# Nanobody variants against N-(5'-phosphoribosyl)anthranilate isomerase

The target is N-(5'-phosphoribosyl)anthranilate isomerase from Clostridium kluyveri.

Target sequence: MIKVKICGLKRDEDIKCVNRYKPDYVGFVFSKSKRQVNLEQAKMLIANLDSSIKSVGVFVDEALEYVYNTSKILALDVIQFHGLEDEEYMRHFNEFTIWKALKVRCREDILNLNYKYADGIVLDNKTAGSGKCFDWDIARHIKIKKDLILAGGINEENVETAAYIVNPDIVDVSSGVESQGYKDSSKIKMFIEKVRNIK

Starting nanobody, numbered sequentially along the chain: QLQLVESGGGLVQAGGSMRLSCAASRNSGIRNIGWHRQAPGKQRELVAKIVGEVIAYADSVKGRFTISRDNTKNTVYLQMNSLKVEDTAVYYCAAGLFKEKHQYWGQGTQVTVSS

Predicted starting complex, target first:
């Protein structure tokens, strides 16, 4: 059964929504973006998060001490590195579950998925192109022992096709469940229901 | 493996106080630890939790209950003040470890609040 991650939570309403519909993971973005939260905001959001939902902290090329302290204080279930973080940097976080994100443009970007210090690989297509998904056929038949997380332009309309082609362990959605820049409760509900019905 | 042993339950009059203890068998690796309760005929519900340095309470106990942790004794406490008959339940200690999906549970301790 494919698991669901809802990324970019920022408001109390977002927490109430996910507590109701129970995705497997939720993401908090600590690096520059319109969805950025700081440590104090994340503390308040996590305090109200249902214990069945796993927390993911998303960082992009942040200072080691900042990531480590933030992750320990919040007891993040997962640290997701979405920048140019290498194995030497990631080894300092081995007490946490680590996901490493890759920007996928072509098959060469996924030829080596054997990261020693990553427990999961995130496939993303956040190129300069406006919100387009990467060609999922590039990722067809990936077989790895680690968790495979599919991100990048995922929404209710395309998630079944994406899942069929890539066969990921986890699908990750952010803007695909938003309206006017905010998480949309109805879209989150429908997205989770759609994914739960995929075989 | 993690073992959790609760103590401190019993009978108390409404308006009274009681402190529950949860001793954990491991020194390290605990990601979260807290208290749940189950009243007769009801579903188990969260009472209070510590996740890293974050503390959270159920709305029904805010201002009356205090969770605390003594890392030197691997023990978590639940101080319960201004007890109500509605607080009558079996109280369970629960904890999770980093890198594990499994939540560990104690056997529970009965708290009975009499009017």
């Amino acid at each position: 059964m494919i698991k669901v991650k809802i990324c970019g939570l920022k408001r109390d309403e977002d927490i109430k929504c996910v507590n109701r519909y129970k995705p497997d993971y939720v993401g908090f973005v600590f690096s520059k973006s319109k969805r950025q939260v700081n440590l104090e905001q994340a503390k308040m959001l996590i305090a109200n998060l249902d214990s069945s939902i796993k927390s993911v902290g998303v960082f992009v090329d942040e200072a080691l001490e900042y990531v480590y302290n933030t992750s320990k204080i919040l007891a993040l279930d997962v640290i997701q590195f979405h920048g140019l973080e290498d194995e030497e940097y990631m080894r300092h976080f081995n007490e946490f579950t680590i996901w490493k994100a890759l920007k996928v443009r072509c098959r060469e970007d996924i030829l080596n998925l054997n990261y020693k210090y990553a427990d999961g690989i995130v496939l993303d297509n956040k190129t300069a192109g406006s919100g387009k998904c990467f060609d999922w056929d590039i990722a067809r038949h990936i077989k790895i022992k680690k968790d495979l997380i599919l991100a990048g332009g995922i929404n209710e309309e395309n998630v079944e096709t994406a899942a069929y082609i890539v066969n990921p362990d986890i699908v990750d959605v952010s803007s695909g469940v938003e309206s006017q820049g905010y998480k949309d409760s109805s879209k989150i509900k429908m997205f989770i229901e759609k994914v739960r019905n995929i075989k | 493996q993690l073992q959790l042993v609760e103590s401190g339950g019993g009978l108390v009059q409404a308006g009274g106080s009681m402190r529950l203890s949860c001793a954990a068998s491991r020194n390290s690796g605990i990601r979260n630890i807290g208290w749940h309760r189950q009243a007769p005929g009801k579903q188990r519900e969260l009472v209070a939790k510590i996740v890293g340095e974050v503390i959270a309470y159920a709305d029904s106990v805010k201002g009356r209950f205090t969770i605390s942790r003594d890392n030197t004794k691997n023990t978590v406490y639940l101080q319960m003040n201004s007890l109500k008959v509605e607080d009558t339940a079996v109280y369970y200690c629960a904890a999770g470890l980093f890198k594990e999906k499994h939540q560990y549970w104690g056997q529970g301790t009965q708290v009975t609040v009499s009017s």

Every structure and outcome here comes from prediction, not from measurement.

## Contacts across the binder's loops

What happens when the starting binder, the first reference, takes lysine in place of Arg31, arginine in place of Val51 and glycine in place of Lys99?

Result: Computed binding holds about level, and the reference stays. Lys31 keeps the salt bridge to target Asp77 but loses a hydrogen bond to the backbone of target Ala75, while Arg51 engages both residues. Gly99 gives up a salt bridge to target Asp119, so gains and losses may cancel.

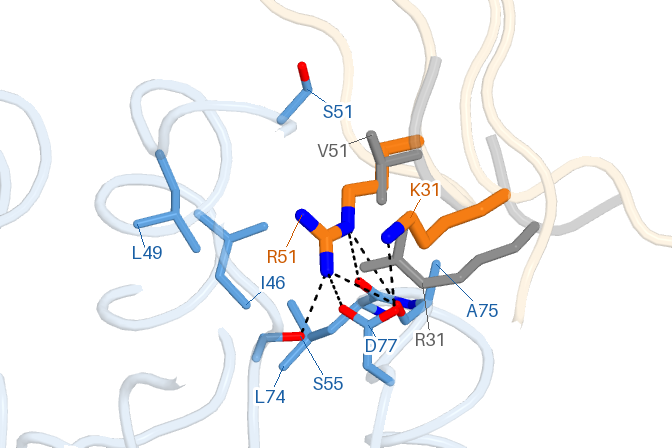
Arginine in place of Val51 and lysine in place of Arg31 (old side chains gray, new orange), with target residues including Ala75 and Asp77 in blue. Here and below, any dashes link polar atoms that lie close in one sampled model; the text follows the consensus of the predictions, so the two can differ.

How does the binder fare with glutamate in place of Gly52?

Result: It falls far behind in the prediction, with no reliable placement on the target. Gly52, in CDR2, grazes target Lys72, Ile73 and Ala75, where a side chain may have little room.

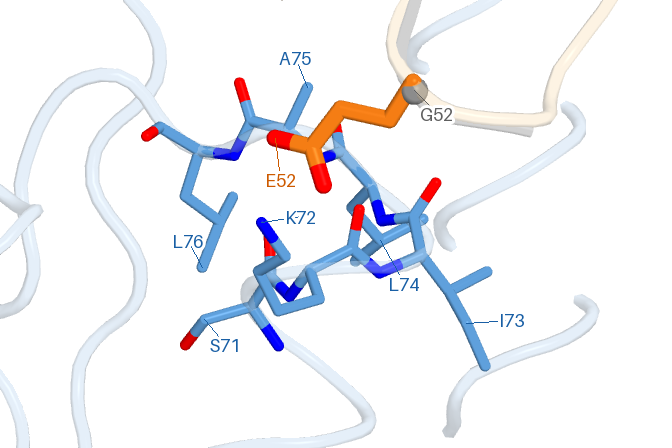
Glutamate in place of Gly52, overlaid on the reference pose beside target residues Ser71 to Leu76.

What about isoleucine in place of Val51, leucine in place of Gly52 and leucine in place of Phe98?

Result: The calculation strongly disfavors this candidate and finds no convincing complex. Replacing Gly52 could be enough, though the binder also loses the ring that rests against target Ala75 and Phe96.

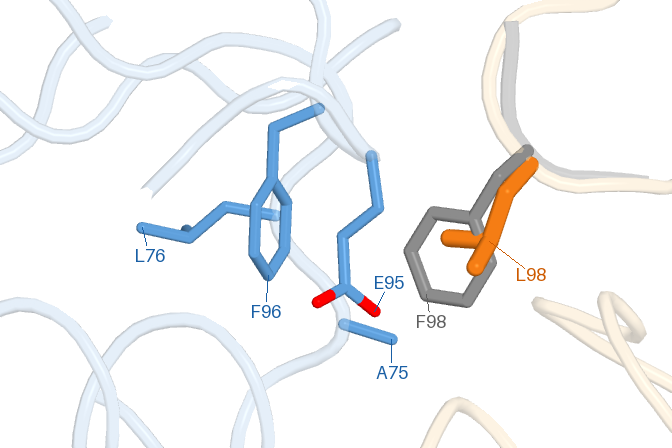
Leucine in place of Phe98, overlaid on the reference pose near target Ala75 and Phe96.

## Charged residues at the interface

What does aspartate in place of Lys101 do in the binder's CDR3?

Result: Computed binding goes up, and this candidate becomes the reference. Lys101 lies against target Lys54 and near target Lys3, crowding positive charges together. Asp101 instead forms a salt bridge with that Lys54, probably turning repulsion into attraction.

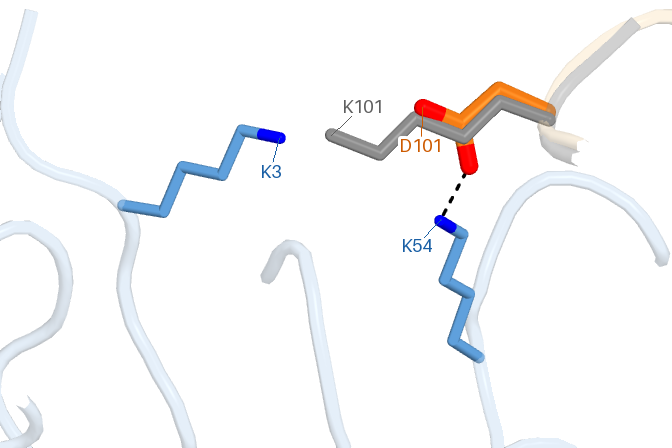
Aspartate in place of Lys101, with target Lys3 and Lys54.

How does asparagine in place of Arg31, in CDR1, compare?

Result: The mutation is predicted to be severely damaging, leaving no trustworthy bound arrangement. Arg31 pairs with target Asp77 and hydrogen-bonds to the backbone of target Ala75. Asparagine presumably lacks both the charge and the reach for this job.

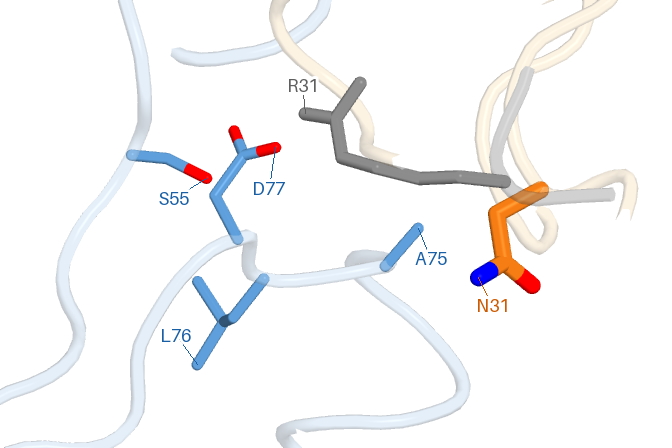
Asparagine in place of Arg31, overlaid on the reference pose near target Ala75 and Asp77.

## The target's helices and the Ser51 loop

What follows from tyrosine in place of Gly52, isoleucine in place of Val54 and valine in place of Ile55?

Result: Computed binding drops steeply, and the binder's placement becomes uncertain. In the reference, Val54 sits against target Lys43 and Ala47, and Ile55 only brushes the latter. Those two mutations are conservative, making the bulky tyrosine the likeliest cause, although it is not tested alone.

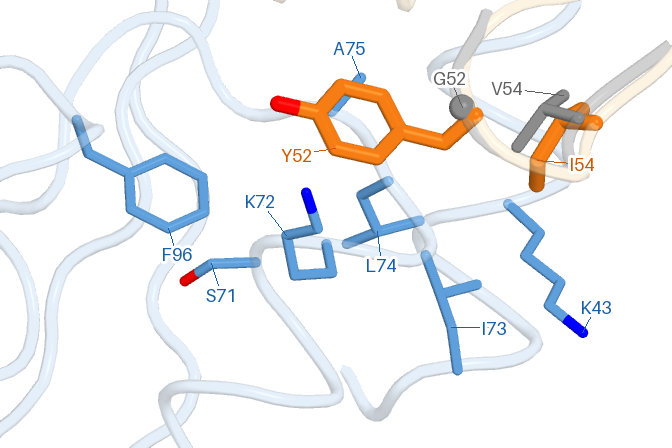
Tyrosine in place of Gly52 and isoleucine in place of Val54, overlaid on the reference pose near target Lys43 and Ile73.

What is the effect of phenylalanine in place of Gly96 in CDR3?

Result: This candidate comes out far ahead in the prediction and is the new reference. Glycine makes no lasting contact, whereas the ring lies against target Ser51 and Ser52, plausibly filling empty space. Elsewhere, binder Arg31 trades its hydrogen bond to target Ala75 for one to the backbone of target Ser51, and binder Val51 settles against target Ile46.

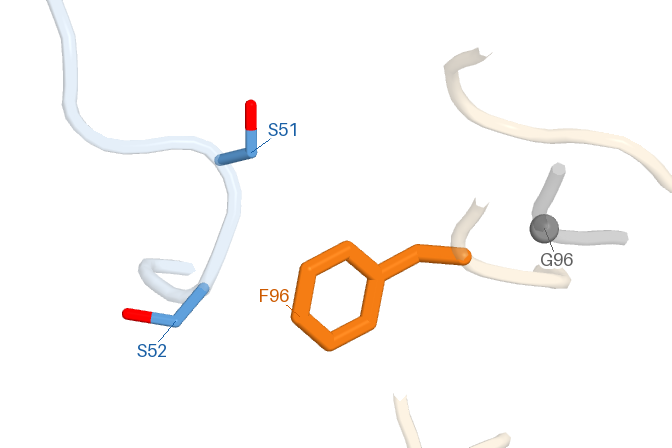
Phenylalanine in place of Gly96, with target Ser51 and Ser52.

## CDR3 and its neighbors

With Phe96 and Asp101 carried forward in the binder, what does glutamine in place of Glu100 do?

Result: It is predicted to be tolerated, and the reference is unchanged. Either side chain only skims target Lys54, suggesting that this charge matters little. Binder Lys49 loses a hydrogen bond to target Ser51 without evident cost.

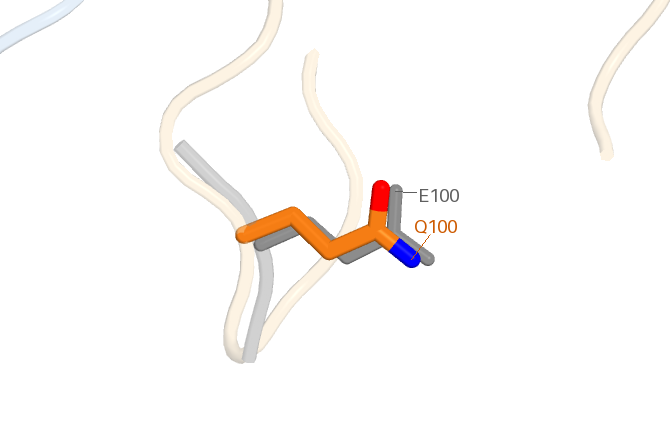
Glutamine in place of Glu100, with no target residue near enough to draw.

How does a candidate with glutamine in place of Arg31, leucine in place of Val54 and threonine in place of Phe98 fare?

Result: It is heavily disfavored by the calculation, and no dependable complex emerges. Glutamine cannot keep the salt bridge to target Asp77, and threonine offers target Ala75 less surface than a ring does. Leucine may also crowd the target helix at Lys43 and Ala47, but these effects cannot be separated.

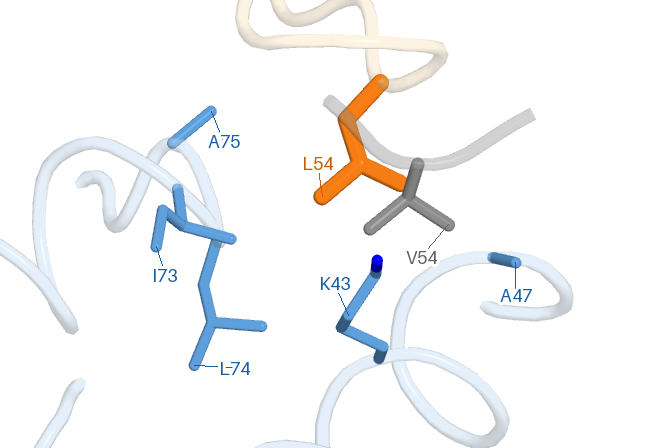
Leucine in place of Val54, with target Lys43, Ala47 and Leu74.

What happens with leucine in place of Lys99?

Result: Computed binding goes down sharply, with no credible docked position. In this reference Lys99 has only glancing contact with target Lys54 and Thr97, so the contacts do not explain such a large loss.

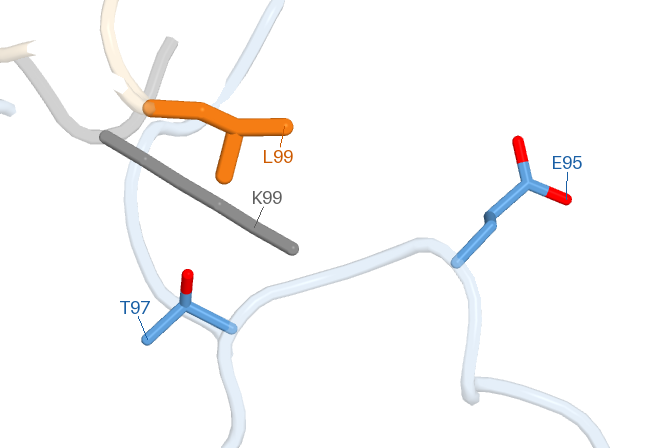
Leucine in place of Lys99, overlaid on the reference pose near target Glu95 and Thr97.

## Backbone contacts and aromatic packing

What comes of histidine in place of Asn32, histidine in place of Lys49 and valine in place of Glu53?

Result: The candidate trails far behind in the prediction and cannot be placed reliably. Binder Lys49 hydrogen-bonds to target Ser51 and the backbone of target Leu49, which histidine may not reach. Binder Glu53 pairs backbone to backbone with target Ile73, while Asn32 hardly meets the target. No single mutation can be blamed.

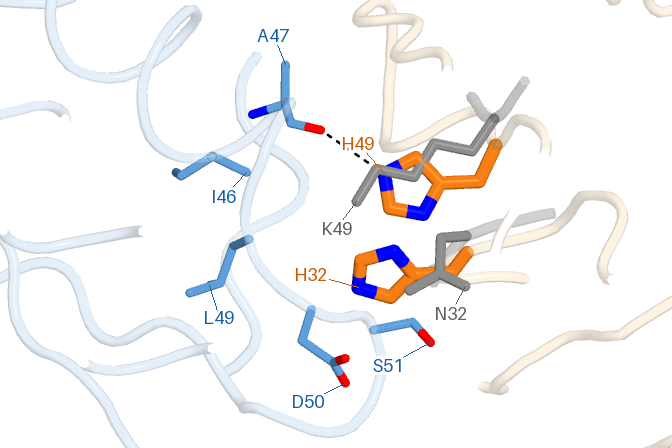
Histidines in place of Lys49 and Asn32, with target Ile46, Leu49 and Ser51.

How does tryptophan in place of Phe98 compare?

Result: It is predicted to be highly damaging, and the binding mode is unresolved. Phe98 fits against target Ala75 and Asp77, a site that may be too tight for the larger double ring.

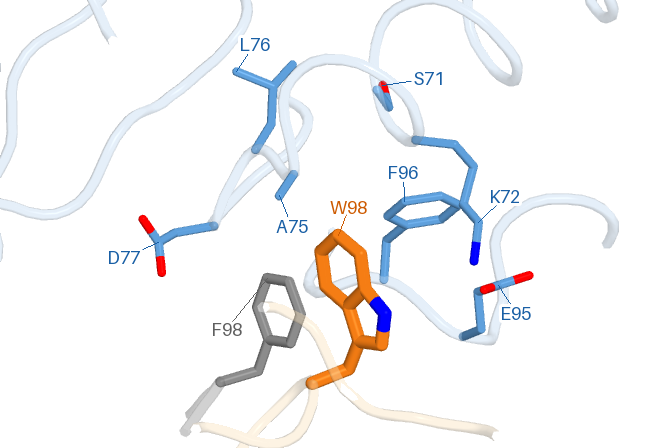
Tryptophan in place of Phe98, with target Ala75, Leu76 and Asp77.

What about threonine in place of Gly52, arginine in place of Phe98 and arginine in place of Glu100?

Result: The calculation puts this candidate far behind, without a convincing bound structure. It replaces both the glycine and the ring beside target Ala75, and adds positive charge near target Lys54. Any of these could contribute.

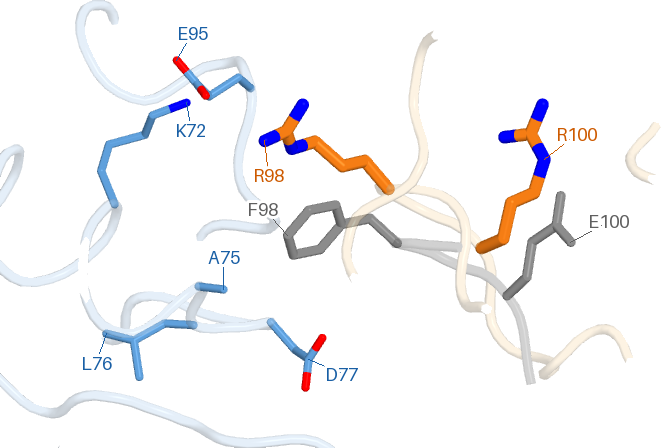
Arginines in place of Phe98 and Glu100, with target Ala75, Asp77 and Glu95.

What follows from valine in place of Asn32, glutamine in place of Val51 and asparagine in place of Lys99?

Result: The combination is predicted to be advantageous and becomes the reference. Val32 rests on target Ser51. Gln51 keeps the contact with target Ile46 and adds a hydrogen bond to the backbone of target Leu74, while Asn99 hydrogen-bonds to target Asp77 and Thr97. Amides both donate and accept hydrogen bonds, which may suit these sites, but no mutation earns the credit alone.

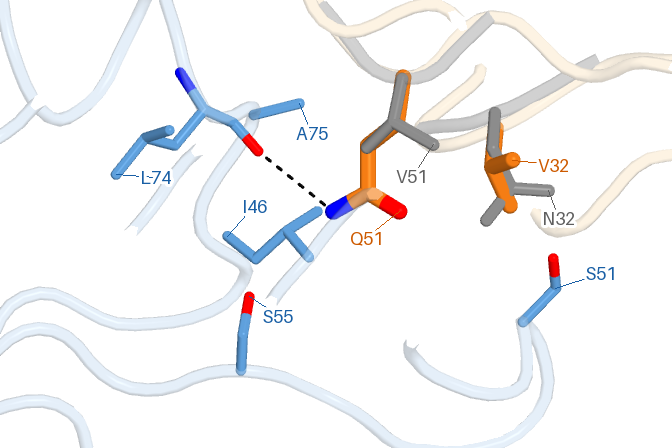
Glutamine in place of Val51 and valine in place of Asn32, with target Ile46, Ser51 and Leu74.

What does tyrosine in place of the binder's Phe96 do?

Result: Computed binding is essentially unchanged, so phenylalanine stays. Both rings cover target Ser51 and Ser52, and the hydroxyl appears to add little.

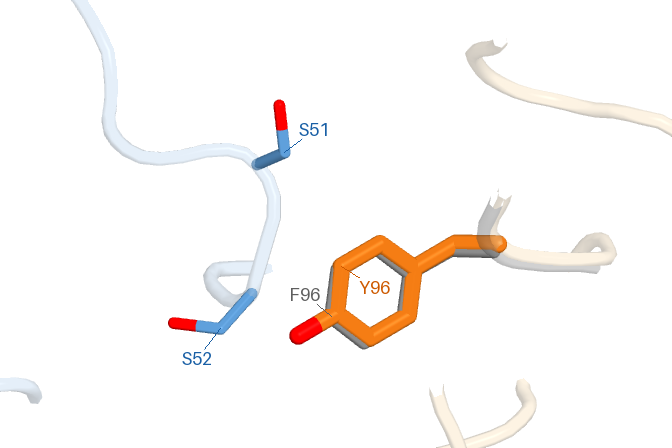
Tyrosine in place of binder Phe96, with target Ser51 and Ser52.

How does the binder respond to methionine in place of Gly52?

Result: It comes out behind in the prediction. Met52 leans on target Ala75, while binder Gln51 shifts its packing from target Ile46 to Ala75. The flexible side chain may fit only by disturbing its neighbor.

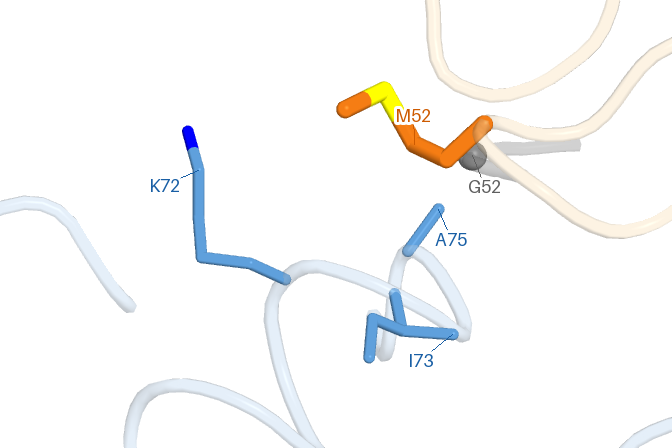
Methionine in place of Gly52, with target Lys72, Ile73 and Ala75.

## The whole interface

The best design overall carries Val32, Gln51, Phe96, Asn99 and Asp101. It is far ahead of the start in the prediction, with a confidently modelled interface.

Its sequence: QLQLVESGGGLVQAGGSMRLSCAASRNSGIRVIGWHRQAPGKQRELVAKIQGEVIAYADSVKGRFTISRDNTKNTVYLQMNSLKVEDTAVYYCAAFLFNEDHQYWGQGTQVTVSS

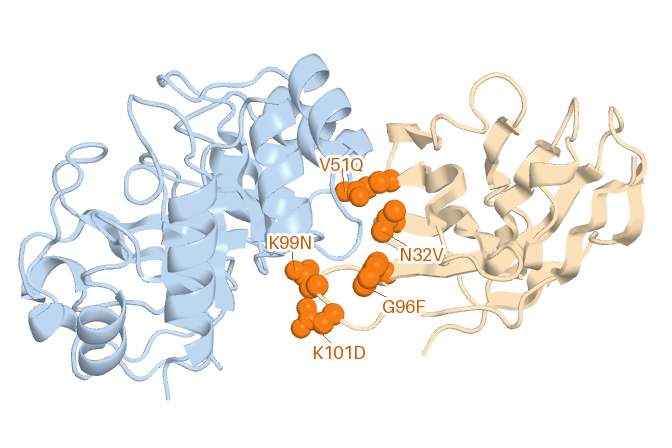
The final complex, with the target pale blue, the binder pale orange and side chains that differ from the start as orange spheres.

The predictions favor complementary charges: a long, positive side chain at binder position 31 for target Asp77, and aspartate at 101 for target Lys3 and Lys54. They favor phenylalanine or tyrosine at binder position 96, over target Ser51 and Ser52, and phenylalanine at 98, against target Ala75 and Leu76.

The binder's Val32, Gln51 and Asn99 are favored as a group, supplying packing and hydrogen bonds. Its Lys49 and Glu53 bond to the target's backbone, and the small Val54 and Ala56 meet the helix around target Ala47, though none of these is tested alone.

The calculations disfavor every replacement tried for binder Gly52, along with asparagine at 31, tryptophan at 98, leucine at 99 and lysine at 101.